# Mutating a minibinder against a Nonomuraea putative restriction endonuclease domain-containing protein

Target sequence: MLTPPDCSRWGDELLSSGVIMAAEVVSPTSTLADRVTKPRLYALGRVPVYLLIDPIAEPPAVTVYSNIQDGKYCTTTSVALGKRIHLPSPIDFELDTSMIRV

Starting binder: NNIIVMNLLKFFQKISERLEEIYDEKLKKVKGNPEKRKELKKQELRILTNHRQIHLDAAKTEEEKKEIYKISKKRLKKIEKIYQ

The structures and binding effects described here, however plausible, are computed predictions and have not been measured.

## Round 1: Val11 and Asn78

With valine in place of the binder's Phe11 and asparagine in place of its Lys78, the predicted effect is strongly affinity-enhancing. In helix 1, Phe11 lies against target Leu51, Ile53, Leu95, Thr97, Met99 and Ile100, whereas valine keeps only Leu95 and Ile100. Lys78, in helix 3, grazes the target, and asparagine makes no lasting contact.

The binder shifts, bringing its Ile3, Lys14 and Tyr23 against target Pro55, Phe93 and Ile20, respectively, while giving up some other contacts. The smaller valine may let helix 1 settle better, although neither mutation is tested alone. This variant becomes the working design.

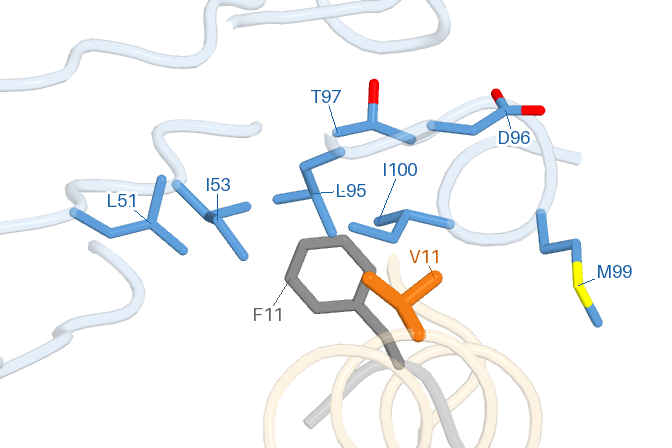
Valine (new, orange) in place of Phe11 (old, gray), with target residues in blue, including Leu95, Met99 and Ile100. Dashes in these pictures mark polar contacts in a single prediction; the text counts only contacts that most of the models share.

## Round 2: Trp11 and Tyr18

Our calculations indicate that tryptophan in place of Val11, with tyrosine in place of Arg18, strongly disfavors complex formation. No reliable binding arrangement emerges. Tryptophan may crowd the site at target Leu95 and Ile100, and tyrosine may fail to reproduce the arginine's hydrogen bond to the backbone of target Ile91. Both mutations are discarded.

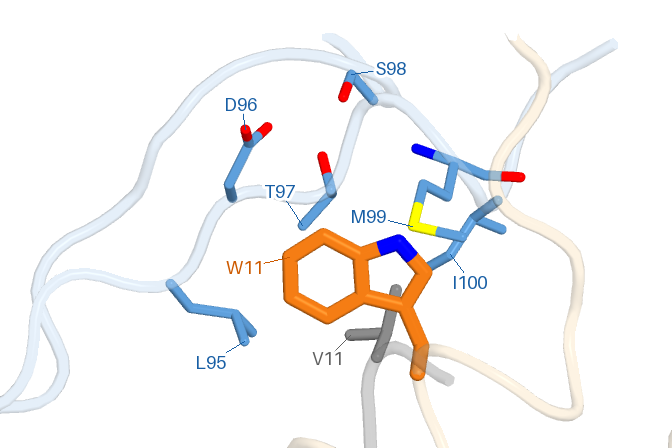
Tryptophan in place of Val11, overlaid on the earlier complex near target Leu95 and Ile100.

## Round 3: Tyr12 and Tyr50

Introducing tyrosine in place of both Phe12 and Asn50 sharply decreases predicted affinity. The binder cannot be placed with confidence. Phe12 rests on target Ala23 and Ile53, a nonpolar surface where an added hydroxyl may lack a partner. Asn50, in helix 2, hydrogen-bonds to the backbone of target Ala23, a job probably ill suited to a bulky ring. Neither change is kept.

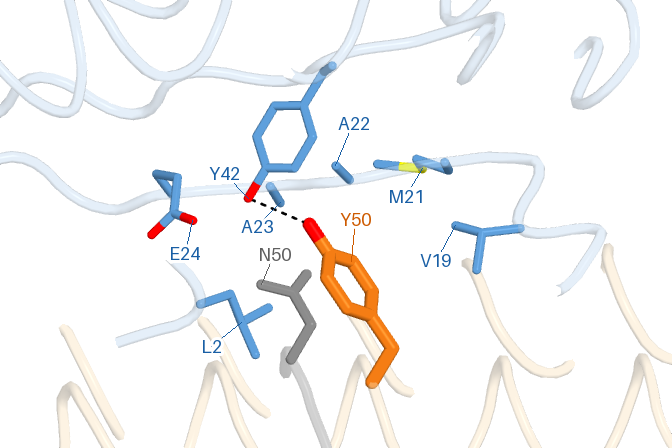
Tyrosine in place of Asn50, near target Met21, Ala23 and Glu24.

## Round 4: Met18, Met43 and Gln46

With methionine in place of both Arg18 and Gln43, and glutamine in place of Arg46, the modelled complex is likely much looser than with the working design. Its geometry is uncertain. Arg18 and Gln43 hydrogen-bond to the target backbone at Ile91 and Ser17, respectively, and methionine's side chain cannot donate such bonds. Arg46's contact with target Val19 may also suffer. The working design stands.

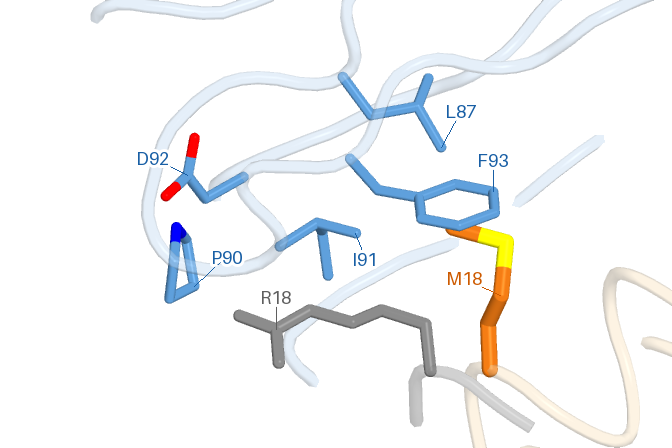
Methionine in place of Arg18, overlaid on the earlier complex near target Ile91 and Phe93.

## Round 5: Asp7 and Lys46

The binder bearing aspartate in place of Asn7 and lysine in place of Arg46 is predicted to outperform the working design. Asn7 hydrogen-bonds to the backbone of target Met99. Aspartate still touches that residue, adds target Ile100, and forms both a backbone hydrogen bond and a salt bridge with target Arg101. Lys46 retains target Val19 and also reaches Ser17. The new charge pairing is a plausible source of the gain, though the mutations are not separated. Both are carried forward.

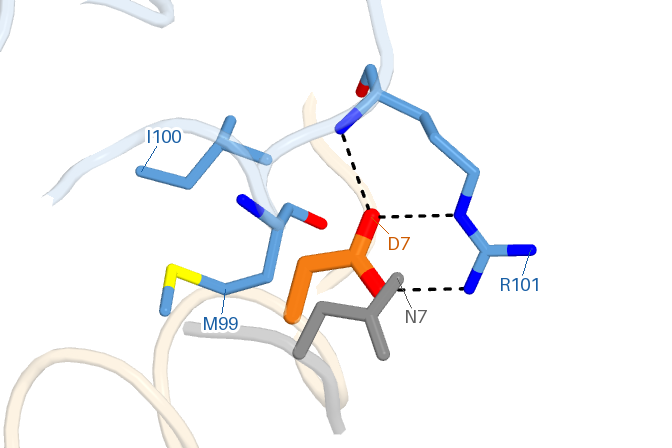
Aspartate in place of Asn7, beside target Met99, Ile100 and Arg101.

## Round 6: Phe22 and Trp23

With phenylalanine in place of Ile22 and tryptophan in place of Tyr23, computed affinity moves steeply downward. No dependable complex is found. Both original helix 1 residues lie against target Ile20, and Ile22 also meets target Ile91. Two larger side chains may overfill the space against these loops. The pair is dropped.

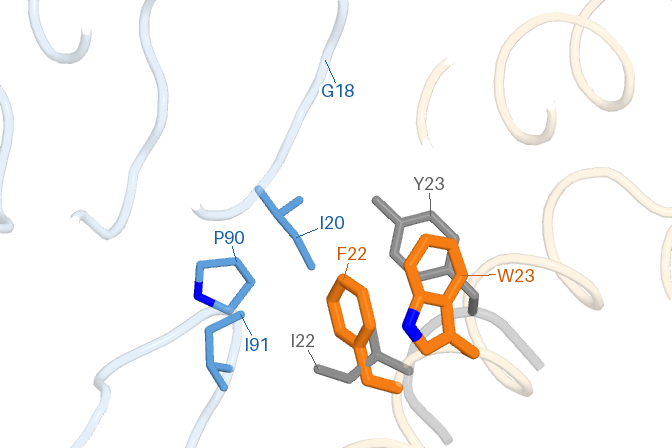
Phenylalanine in place of Ile22 and tryptophan in place of Tyr23, overlaid on the earlier complex near target Ile20 and Ile91.

## Round 7: Thr3, Asp23 and Arg51

Threonine in place of Ile3, aspartate in place of Tyr23 and arginine in place of His51 are together predicted to be strongly affinity-reducing. Ile3, in the binder's opening loop, covers target Val25, Pro55 and Ile100, but threonine only brushes Arg101. Asp23 gives up target Ile20, and the binder shifts. Arg51 gains a hydrogen bond to the backbone of target Val19 and a contact with Val47, apparently too little to offset the lost nonpolar packing. None is retained.

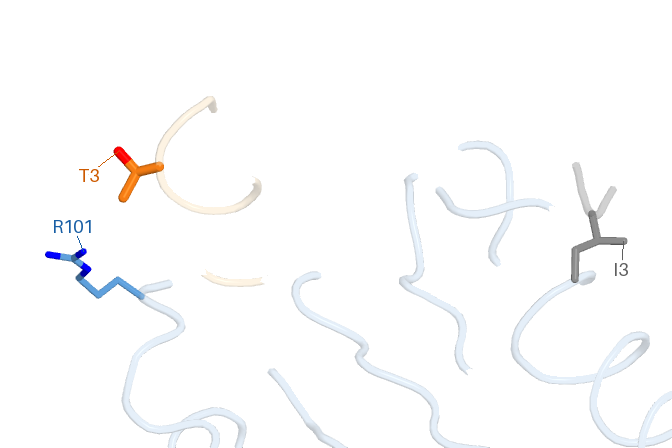
Threonine in place of Ile3 near target Arg101, with the earlier binder overlaid on the new complex.

## Round 8: Lys37 and Ile65

Calculations indicate that lysine in place of Arg37, with isoleucine in place of Lys65, strongly disfavors binding. These positions, in helices 2 and 3, have no stable target contact before or after. Elsewhere, helix 2 loses contacts with target Val19 and Glu24 and its hydrogen bond to Ala23, but the contacts do not explain why. The working design is unchanged.

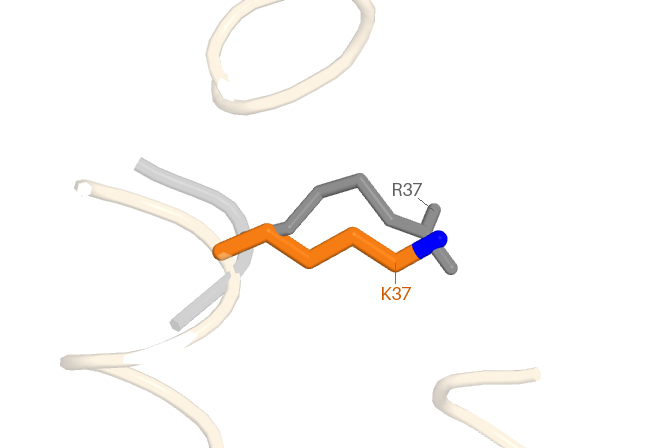
Lysine in place of Arg37, with the earlier binder overlaid on the new complex and no target residue near enough to draw.

## Round 9: Gln39 and Lys54

Introducing glutamine in place of Glu39 and lysine in place of Ile54 greatly lowers predicted affinity. Glu39 has only a marginal contact to lose, whereas Ile54 lies along the target strand at Ala23, Glu24 and Val25. Neither replacement holds onto the target. The binder shifts, and its Gln43, Lys46 and Asn50 also lose interactions, suggesting that Ile54 helps anchor helix 2. The variant is set aside.

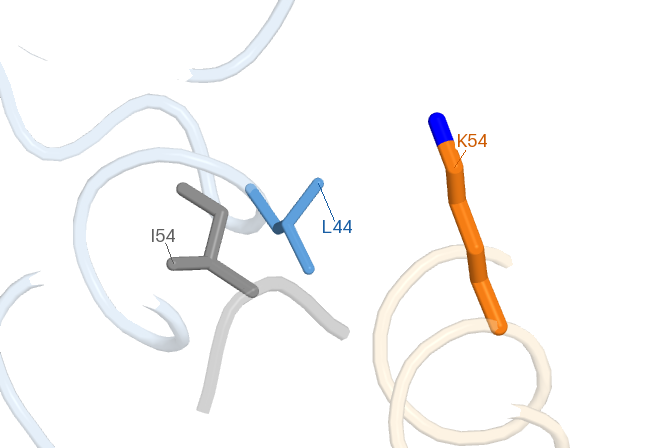
Lysine in place of Ile54 near target Leu44, with the earlier binder overlaid on the new complex.

## Round 10: Phe1, Met14 and Phe23

With phenylalanine in place of Asn1, methionine in place of Lys14 and phenylalanine in place of Tyr23, the predicted complex is likely far looser. Its arrangement is unresolved. The original residues touch target Pro28, Phe93 and Ile20, respectively. All three mutations remove polar groups, but these packing contacts do not reveal which loss matters. None is adopted.

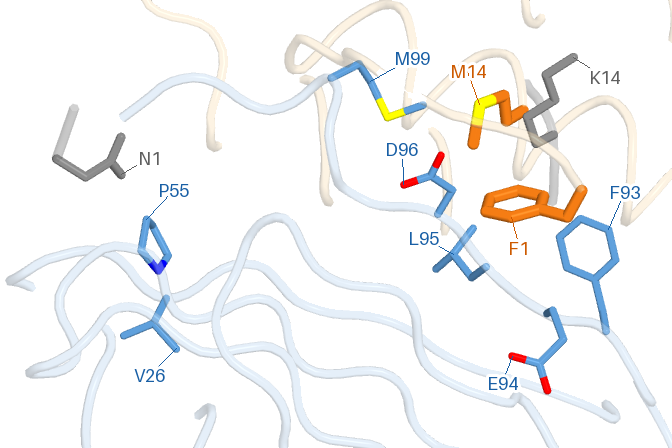
Phenylalanine in place of Asn1 and methionine in place of Lys14, overlaid on the earlier complex with target Val26, Pro55 and Phe93.

## Round 11: Met3 and Tyr22

The binder bearing methionine in place of Ile3 and tyrosine in place of Ile22 is predicted to fall well short of the working design. It binds in a different orientation. Met3 leaves target Val25, Pro55 and Ile100, and Tyr22 keeps target Ile20 but loses Ile91. Isoleucine's compact, branched shape may matter at these sites as well as its nonpolar character. Both isoleucines stay.

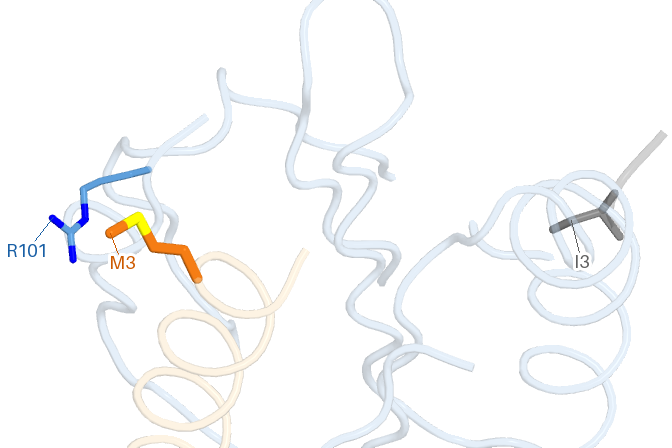
Methionine in place of Ile3 near target Arg101, with the earlier binder overlaid on the new complex.

## Round 12: Asn7, Trp23 and Ala53

With asparagine in place of Asp7, tryptophan in place of Tyr23 and alanine in place of Gln53, expected affinity drops sharply. The binder sits differently. Asn7 recovers its hydrogen bond to target Met99 but forfeits both bonds to Arg101, and Trp23 loses target Ile20. Binder position 53 makes no lasting contact either way. The result fits a role for the salt bridge without isolating it, and the variant is rejected.

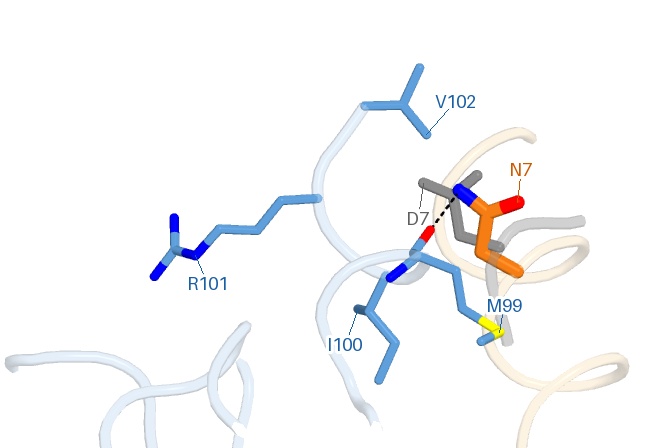
Asparagine in place of Asp7, beside target Met99, Ile100 and Arg101.

## Round 13: Ser39 and Asn46

Serine in place of Glu39 and asparagine in place of Lys46 are predicted to be roughly affinity-neutral. Serine loses the glutamate's faint contact with target residues Ser16 to Gly18. Asparagine leaves target Ser17 and only skims Val19. These helix 2 contacts therefore appear to contribute little, and the working design remains as it is.

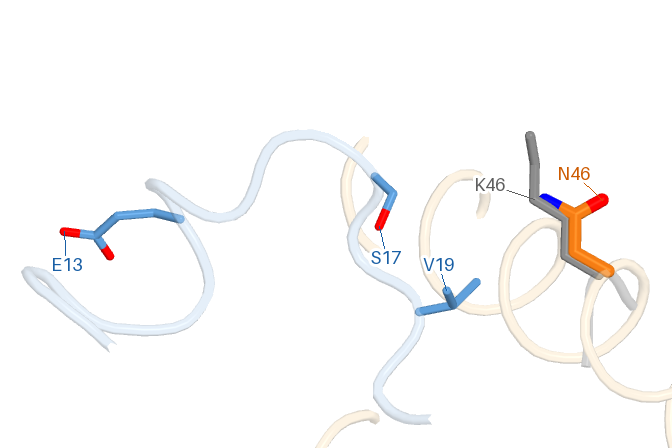
Asparagine in place of Lys46, near target Ser17 and Val19.

## Round 14: Tyr10 and Asn19

Our calculations indicate that tyrosine in place of Lys10, with asparagine in place of Leu19, strongly disfavors complex formation. No trustworthy placement results. Lys10 lies against target Met99, close to the like charge of Arg101, while Leu19 covers target Ile20 and Met21. Any relief of repulsion may be outweighed by putting a polar amide on that nonpolar patch. Neither mutation is kept.

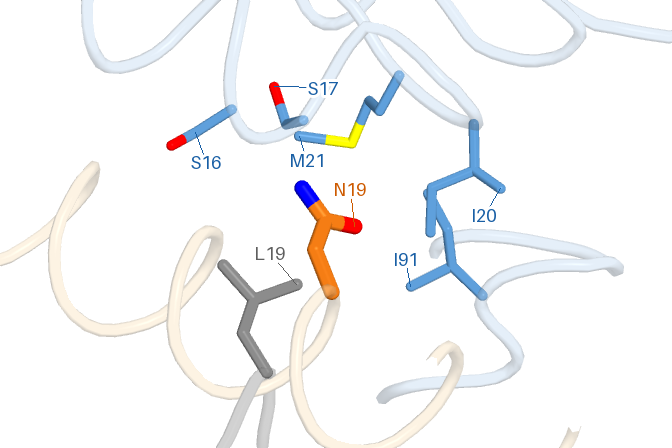
Asparagine in place of Leu19, near target Ile20 and Met21.

## Round 15: Ser10 and Tyr19

Introducing serine in place of Lys10 and tyrosine in place of Leu19 greatly decreases computed affinity. The binding geometry is again uncertain. Serine may be too short to reach target Met99, and tyrosine too bulky for the site at Ile20 and Met21. Since both positions change here and in round 14, their effects cannot be separated. The pair is discarded.

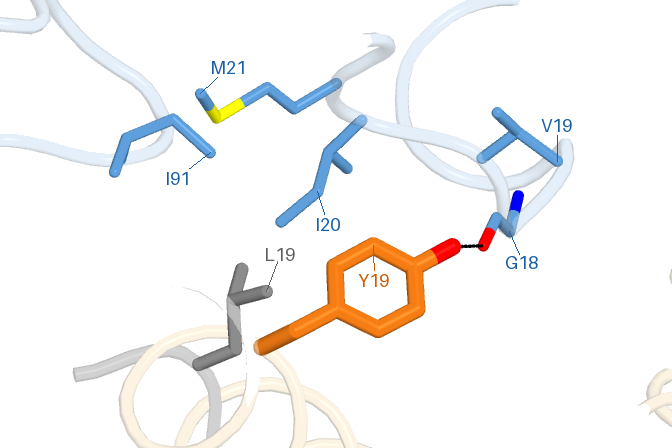
Tyrosine in place of Leu19, near target Ile20, Met21 and Ile91.

## Round 16: Asp20, Ser24 and Phe51

With aspartate in place of Glu20, serine in place of Asp24 and phenylalanine in place of His51, the modelled complex is likely tighter than with the working design. Positions 20 and 24, in helix 1, make no stable target contact before or after. Phe51, like the histidine, only grazes target Met21 and Ala23. The contacts do not account for the gain. All three mutations are carried forward.

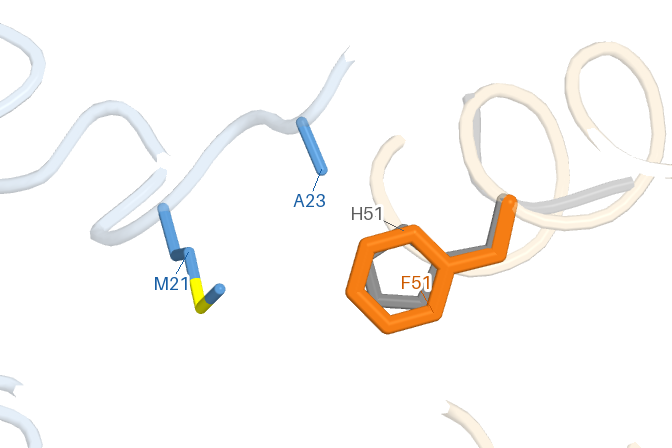
Phenylalanine in place of His51, near target Met21 and Ala23.

## The resulting design

The best design combines the mutations of rounds 1, 5 and 16. It is predicted to bind far better than the starting binder, with a confidently modelled interface.

Final binder: NNIIVMDLLKVFQKISERLDEIYSEKLKKVKGNPEKRKELKKQELKILTNFRQIHLDAAKTEEEKKEIYKISKKRLKNIEKIYQ

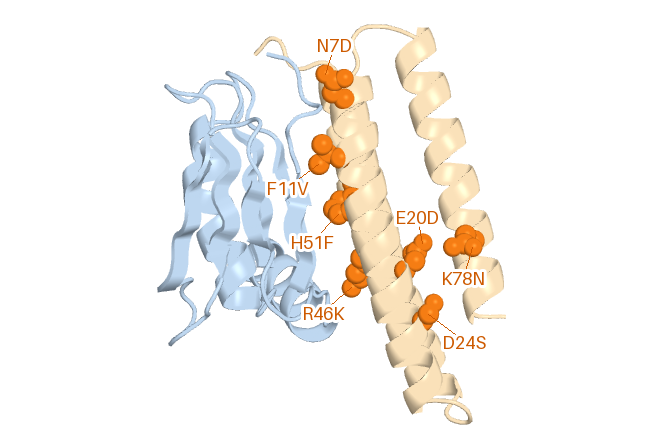
The final complex, with the target pale blue, the binder pale orange and side chains that differ from the start as orange spheres.

## What the target wants from a binder

The predictions favor a well-fitted nonpolar face on helix 1, with a small side chain at position 11 against target Leu95, Met99 and Ile100. Binder Leu8, Phe12, Ile15, Leu19, Ile22 and Tyr23 extend that face across target Val25, Ile53, Met21, Ile20 and Ile91. Branched nonpolar residues suit position 3, at target Pro55 and Ile100, and position 54, along the target's Ala23 to Val25 strand.

They also favor an acidic residue at position 7, opposite target Arg101, and hydrogen-bonding side chains at 18, 43 and 50 for the target backbone at Ile91, Ser17 and Ala23. Positions 39 and 46 appear more tolerant.

The predictions argue against larger aromatics at 11, 19, 22 and 23, polar replacements at 3, 19 and 54, and removal of the backbone hydrogen bonds. Because every round combines mutations, these preferences remain inferences.